# Antibody Fv variants against an ArsR family transcriptional regulator

The antibody Fv covers a largely polar surface of an ArsR family transcriptional regulator, centered on the end of a helix and the loop that follows it. Around this center lie a small hydrophobic patch, an acidic helix face and a second charged loop.

Target sequence: MEDKNESLKERILKEMTVDYSNALEKNFEIAKQMVQITKEGKINVLKKESLTVREQIQAYLIGKLYAKVAGLTDNEFVGNKEFEDELGLPGGSLRPQLKNLRDSNQISQKKSGNNVLHFMPLNLVERTLNDLKVKLK

Starting design: VH: QVQLVQSGAEVKKPGASVKVSCKASGYTLTDHHIHWVRQAPGQGLEWVGWINPQFDITFYAQKFRGRVTMTRDTSISTAYMELSRLRSDDTAVYYCARIGEGYHYSGFGYWGRGTLVTVSS VL: QAVLTQPPSVSGAPGQRVTISCTGSSSNIGAGRAVHWYQQLPGTAPKLLIYGNNNRASGVPDRFSGSKSGTSASLAITGLQAEDEADYYCQSYDFSLIARVFGGGTQLTVL

Folding the sequences together gives this model.
Amino acid sequence: MEDKNESLKERILKEMTVDYSNALEKNFEIAKQMVQITKEGKINVLKKESLTVREQIQAYLIGKLYAKVAGLTDNEFVGNKEFEDELGLPGGSLRPQLKNLRDSNQISQKKSGNNVLHFMPLNLVERTLNDLKVKLK
Amino acid sequence: QVQLVQSGAEVKKPGASVKVSCKASGYTLTDHHIHWVRQAPGQGLEWVGWINPQFDITFYAQKFRGRVTMTRDTSISTAYMELSRLRSDDTAVYYCARIGEGYHYSGFGYWGRGTLVTVSS
Amino acid sequence: QAVLTQPPSVSGAPGQRVTISCTGSSSNIGAGRAVHWYQQLPGTAPKLLIYGNNNRASGVPDRFSGSKSGTSASLAITGLQAEDEADYYCQSYDFSLIARVFGGGTQLTVL
């Protein structure tokens, strides 16, 4: 039946789909407790001394999303060297944590030539920020 | 290979509008802002603005606000810049550009070949 | 009206060193924003040479280098070659204009 198939399709599209496009605006007040963006466009992770390497990575990636919206950076993808330079951490500390976060689906990866870049997918922003906020209390 | 392929040259009269396209390939359009830069004949480069194709958010240089509209169609990986109420001093080559690799704020590593827009009576 | 000031022209003989200055203000280069450099050959789009003050873009020879100090930046070209004859532009970001800003361009002539 043509009507049944298209009605179910329409119901799925209307009722079973989600849109994370507003995730950054929705979570702005929590996010600003975790990160600041300098006039230079650098991401400052707040209370960094109270965060694990994993949590610093996650906060940094969220900051990149907000910086992109503000036009202070053009994309949200971060390579290993940027993490090392901006978080002040050696690659030996970073690479295992990046792998762990990828394998547990707490961050995402994208290939660019021979390099792996990391980013925070929009669907994880709210959960990640809530987890970070709880740990800082 | 990242490529930005622009639409062809346009000749317009004062008061008209022009819409220039920029088709992205070699990457996903929504991954990066697209910037627009123009260059009048014999002159320097002038930044027009950017579009964030992921969220359809735009920001325009003050000089162009009210006359420029940037849009995109993600289904065909294409960004657009429309400039209205054209004047003779809008005669320029219009480029789309994307950052190359790098941290934070980076330089434009990828450029379209440019679209010449000529505004004359 | 370029926000960043560059000399309109410079020249040098093959094998020599030339520098191209880019002077900004406290609202752009002086606020800590990076400077990028582009080469533009006649009839072509600009090509990125230097990004982030002193990083060479892929495929750019070692004889091109950039530096930044205070409110100014500089592009140096050593071992000048005939193919270096081009226009050169600096770029930064201006916090007052909330805009990317370019220098007026420098025409390099190789004698």

All structures and binding effects described here are computed, and none is measured. Binder residues are labelled HC (heavy chain) or LC (light chain), and unlabelled residues belong to the target. Numbering is sequential along each chain and follows no antibody scheme. Each variant is compared with the parent sequence, the best design up to that point.

## HC D31A

HC Asp31, in CDR-H1, rests against target Phe77 and forms a salt bridge with Lys110. With alanine in its place, the modelled interface deteriorates. The variant has no reliable pose, but loss of the charge pair is a plausible cause.

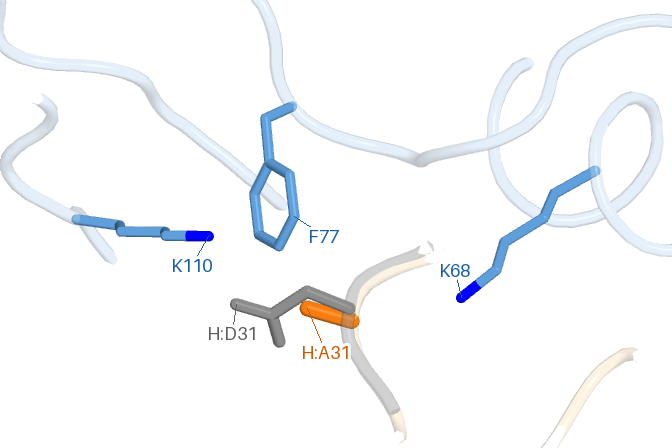
HC D31A with the old side chain in gray, the new one in orange, and target Lys68, Phe77 and Lys110 in blue. The close-ups each come from a single predicted structure, whose polar contacts are dashed; the discussion ignores those that don't recur across predictions.

## HC F55W

Tryptophan replaces HC Phe55 of CDR-H2, which lies against target Ser21, Val69 and Leu122. The mutation is computed to be unfavorable. The new ring cannot be placed with confidence, and this mostly hydrophobic patch may be too tight for an indole.

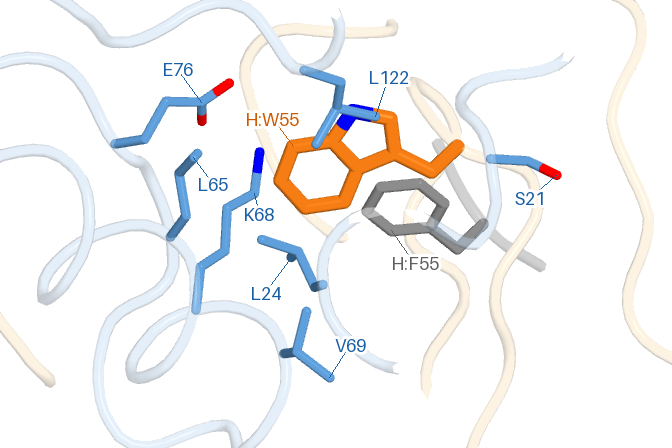
HC F55W with target Ser21, Leu24, Leu65, Lys68, Val69, Glu76 and Leu122.

## LC F95L

In CDR-L3, LC Phe95 leans on target Lys39. The predicted effect of changing it to leucine is negative. No dependable pose emerges, but since leucine is also hydrophobic, the broad, flat ring may be what suits the lysine side chain.

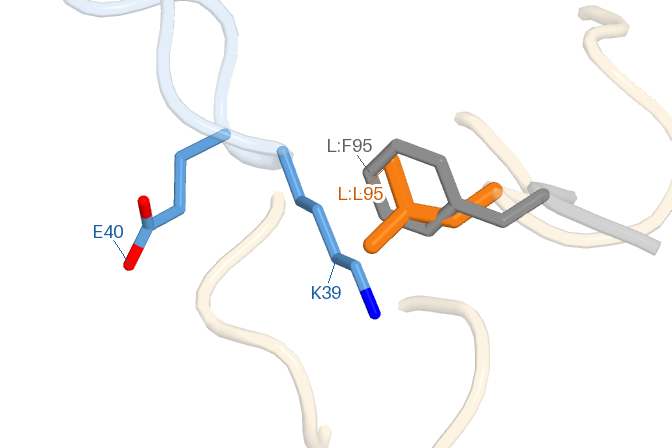
LC F95L beside target Lys39 and Glu40.

## HC Y103A

HC Tyr103, in CDR-H3, contacts Glu82 and Asp85 on the target's acidic helix and hydrogen-bonds to Asp85. Trimming it to alanine leaves the prediction about the same, and the parent sequence is kept.

The alanine touches Val78, HC Glu101 gains a hydrogen bond to Ser112, and HC His104 trades its contacts with Glu86 for packing against Glu82. These adjustments may offset the missing ring.

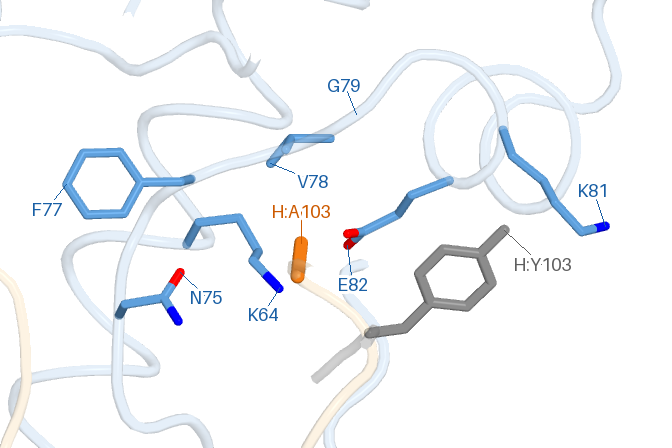
HC Y103A with target Lys64, Asn75, Phe77, Val78, Gly79, Lys81 and Glu82.

## HC Y103R

The same tyrosine, set against target Glu82 and Asp85, becomes arginine. The computed effect is roughly neutral, so tyrosine stays.

Arginine lies along Lys81, Glu82 and Asp85 and forms salt bridges with Asp85 and Glu86, while HC His104 exchanges its hydrogen bond to Glu86 for one to Lys64. Repulsion from the nearby Lys81 may cancel what the salt bridges add.

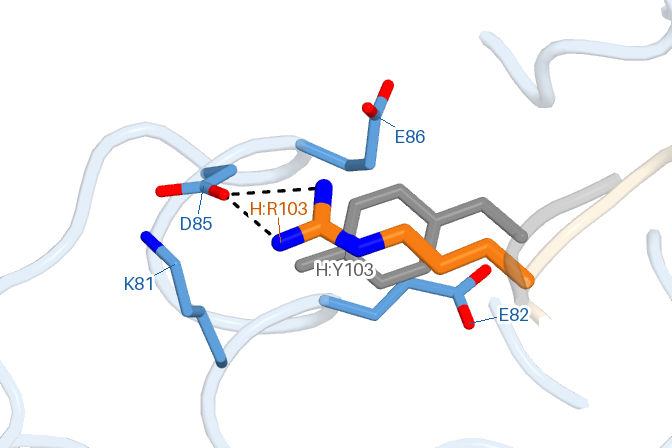
HC Y103R with target Lys81, Glu82, Asp85 and Glu86.

## LC R33E

LC Arg33, in CDR-L1, hydrogen-bonds to the backbone of target Lys39 and Glu40 and rests on Glu40. When glutamate reverses its charge, the modelled interface deteriorates. The pose is uncertain, but a carboxylate cannot donate hydrogen bonds to backbone carbonyls and may also be repelled by Glu40.

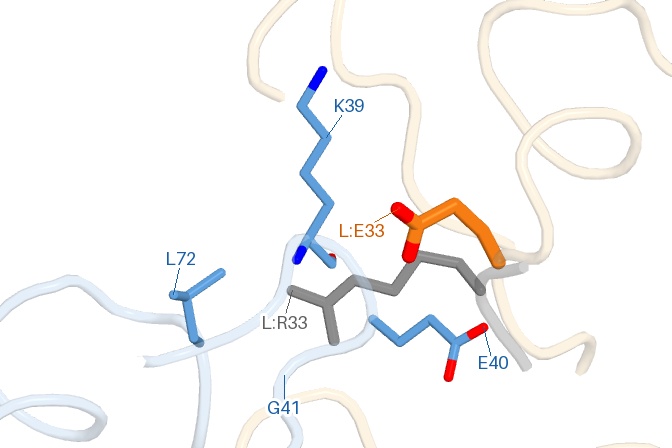
LC R33E laid onto the parent's pose, with target Lys39, Glu40, Gly41 and Leu72.

## LC F95Q

Glutamine takes the place of LC Phe95, the ring against target Lys39. This variant is computed to be unfavorable, and its contacts cannot be assigned. Neither an aliphatic nor a polar side chain matches phenylalanine, which suggests that the aromatic shape matters.

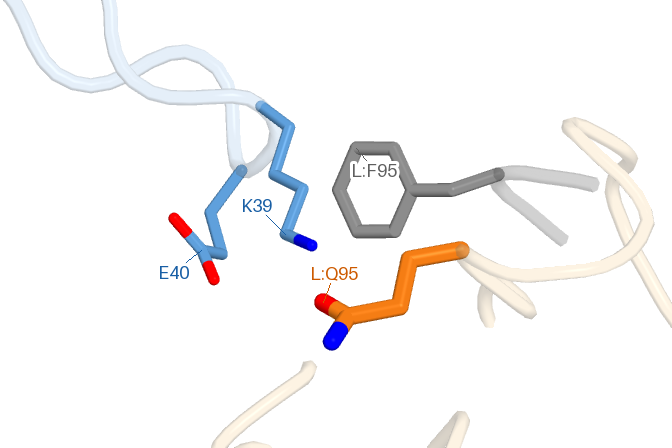
LC F95Q beside target Lys39 and Glu40.

## HC D31M

Methionine offers a longer, uncharged side chain where HC Asp31 meets target Phe77 and Lys110. The predicted effect is negative, with no trustworthy pose. Any hydrophobic contact available at Phe77 apparently fails to make up for the salt bridge.

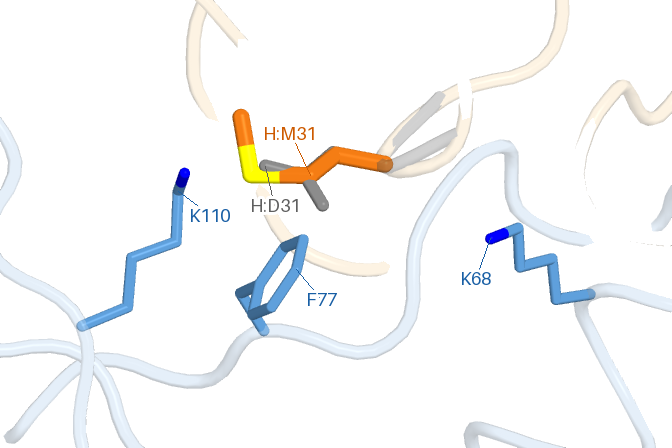
HC D31M laid onto the parent's pose, with target Lys68, Phe77 and Lys110.

## HC H35R

HC His35, in CDR-H1, touches and hydrogen-bonds to Asp74 in the target's central loop. Mutation to arginine is computed to be unfavorable, and the binding geometry is left unresolved. Although the charges are complementary, HC His33, HC Ile99 and LC Arg100 already surround Asp74, so a longer side chain may lack room.

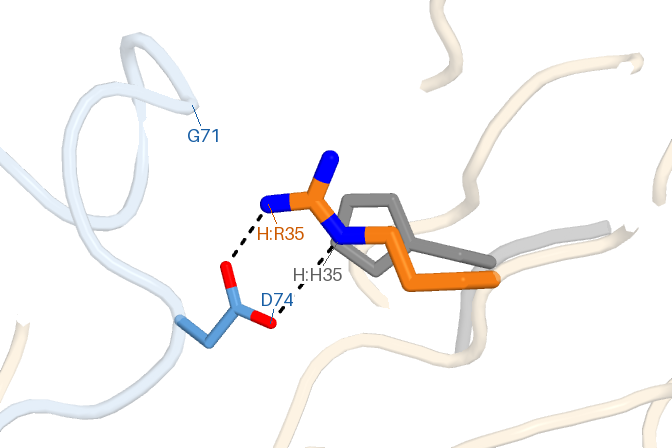
HC H35R with target Gly71 and Asp74.

## HC D31H

Histidine replaces HC Asp31 next to target Phe77 and Lys110. The modelled interface deteriorates, and no convincing pose results. Alanine, methionine and histidine differ widely in shape but all lack a negative charge, pointing to the pairing with Lys110 as the likely requirement.

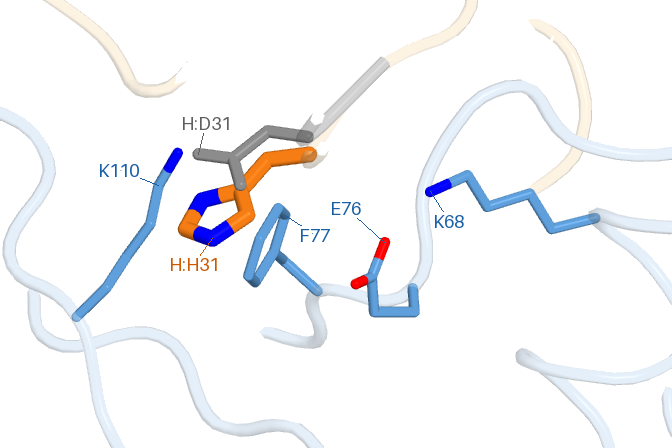
HC D31H with target Lys68, Glu76, Phe77 and Lys110.

## HC S106E

HC Ser106, in CDR-H3, makes no consistent contact with the target. With glutamate here the modelled interface improves, and this variant becomes the parent sequence.

The glutamate only grazes Leu72, while HC His104 loses its hydrogen bond and packing with Glu86. These contacts do not explain the gain.

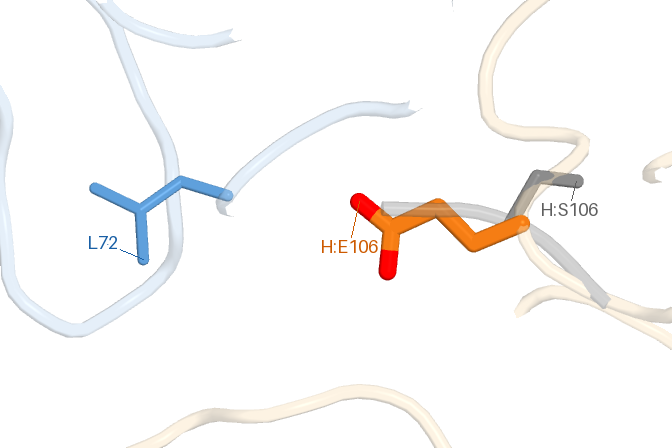
HC S106E near target Leu72.

## LC R33T

Threonine replaces LC Arg33, which holds the backbone of target Lys39 and Glu40. The predicted effect is strongly negative, and the variant cannot be positioned reliably. Threonine adds no negative charge, so the likely problem it shares with glutamate is the loss of arginine's long reach and hydrogen-bond donors.

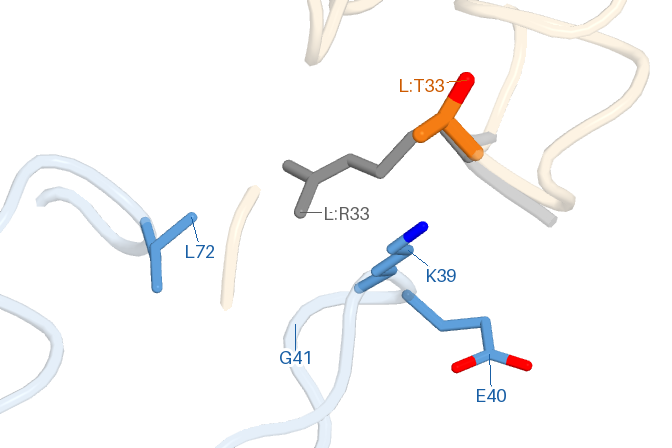
LC R33T laid onto the parent's pose, with target Lys39, Glu40, Gly41 and Leu72.

## HC H32K

HC His32, in CDR-H1, sits against target Asn75. Its replacement by lysine is computed to be favorable, and the mutation joins HC S106E in the parent sequence.

Lysine keeps the contact with Asn75, and neighboring HC Asp31 now packs against Lys110. The benefit may therefore be indirect, arising from a better-seated CDR-H1.

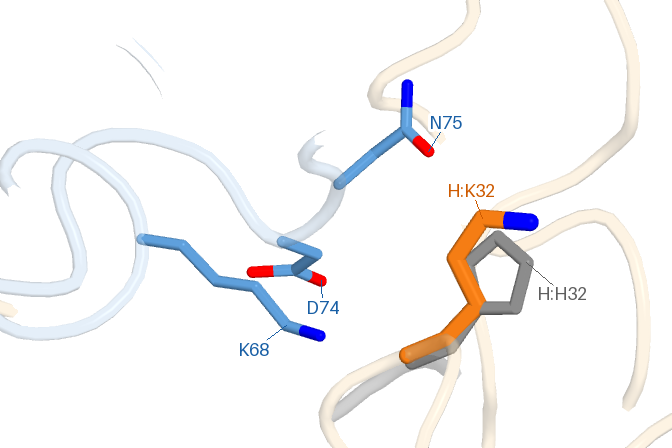
HC H32K with target Lys68, Asp74 and Asn75.

## LC Y93R

LC Tyr93, in CDR-L3, lies against target Leu72 in the parent sequence. On mutation to arginine, the modelled interface deteriorates.

Arginine hydrogen-bonds to the Gly71 backbone, touches Thr73 and forms a salt bridge with Asp74, but the Leu72 contact disappears, as does the packing of HC Tyr103 against Asp85. Covering the leucine may be worth more than giving Asp74 another polar partner.

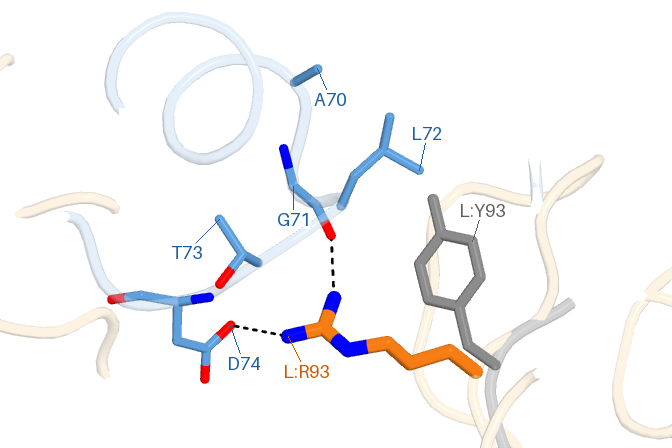
LC Y93R with target Ala70, Gly71, Leu72, Thr73 and Asp74.

## HC N52Y

HC Asn52, in CDR-H2, only brushes target Lys68 and Val69. Tyrosine makes little difference to the prediction and is not carried forward.

The ring packs against both residues and hydrogen-bonds to Glu76. However, the hydrogen bonds from the HC Thr30 backbone to Lys68 and from HC His33 to Asp74 are lost, along with the contact between HC Phe55 and Leu24. Gains and losses appear to balance.

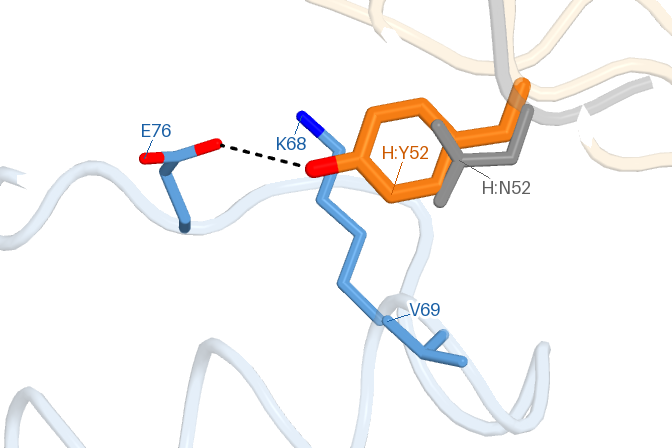
HC N52Y with target Lys68, Val69 and Glu76.

## LC I98Y

LC Ile98, in CDR-L3, makes marginal contact with target Ala70. The predicted effect of tyrosine is positive, and the mutation enters the parent sequence. The new side chain has no persistent contact with the target, so the contacts leave the improvement unexplained.

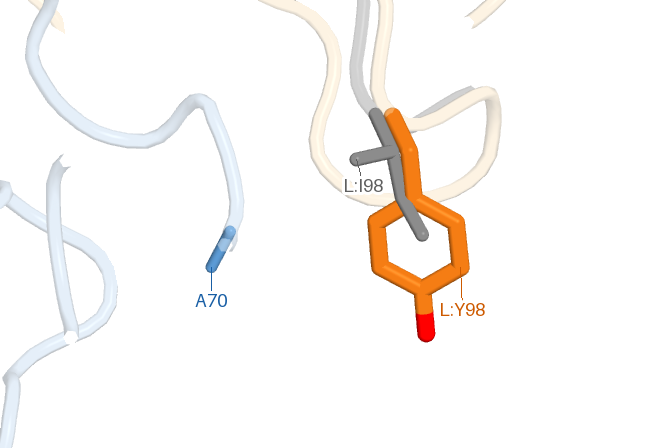
LC I98Y near target Ala70.

## HC S106E, HC H32K and LC I98Y together

The best design overall carries HC S106E, HC H32K and LC I98Y. It is computed to be far more favorable than the starting design, and its interface is predicted with moderate confidence.

Final design: VH: QVQLVQSGAEVKKPGASVKVSCKASGYTLTDKHIHWVRQAPGQGLEWVGWINPQFDITFYAQKFRGRVTMTRDTSISTAYMELSRLRSDDTAVYYCARIGEGYHYEGFGYWGRGTLVTVSS VL: QAVLTQPPSVSGAPGQRVTISCTGSSSNIGAGRAVHWYQQLPGTAPKLLIYGNNNRASGVPDRFSGSKSGTSASLAITGLQAEDEADYYCQSYDFSLYARVFGGGTQLTVL

In this model, HC Glu106 touches and hydrogen-bonds to target Thr73, which may contribute to its benefit, although it also lies near the like charge of Asp74. HC His104 again engages Glu86.

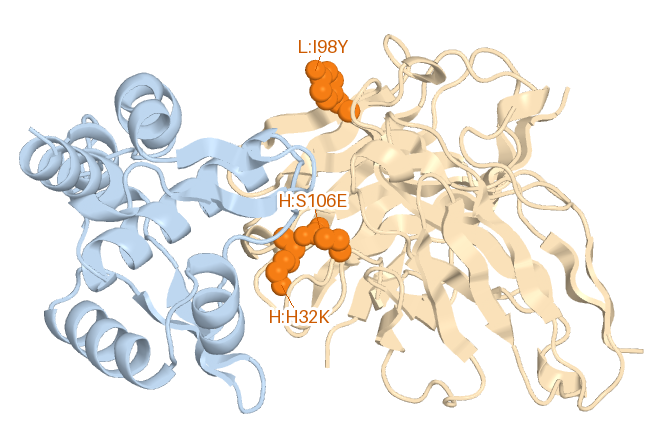
The whole final complex, with the target in pale blue, the binder in pale orange, and the side chains of HC H32K, HC S106E and LC I98Y as orange spheres.

## What the predictions favor on this target

The modelled interface centers on target Asp74, which is held by HC His33, HC His35, HC Ile99 and LC Arg100. Around it, the predictions favor a negative charge at HC 31 facing Lys110 and arginine at LC 33 to reach the backbone of Lys39 and Glu40. They also favor aromatic rings of suitable size: phenylalanine at HC 55 on the Val69 and Leu122 patch, phenylalanine at LC 95 against Lys39, and tyrosine at LC 93 over Leu72.

The predicted gains come from positions with few or no initial contacts, namely lysine at HC 32, glutamate at HC 106 and tyrosine at LC 98, although their mechanisms are uncertain. HC 103 accepts alanine or arginine, and HC 52 accepts tyrosine, without clear benefit.

The predictions argue against removing the charged anchors, enlarging HC Phe55, giving up the aromatic rings at LC 93 and LC 95, or adding arginine near Asp74 simply because that residue is acidic.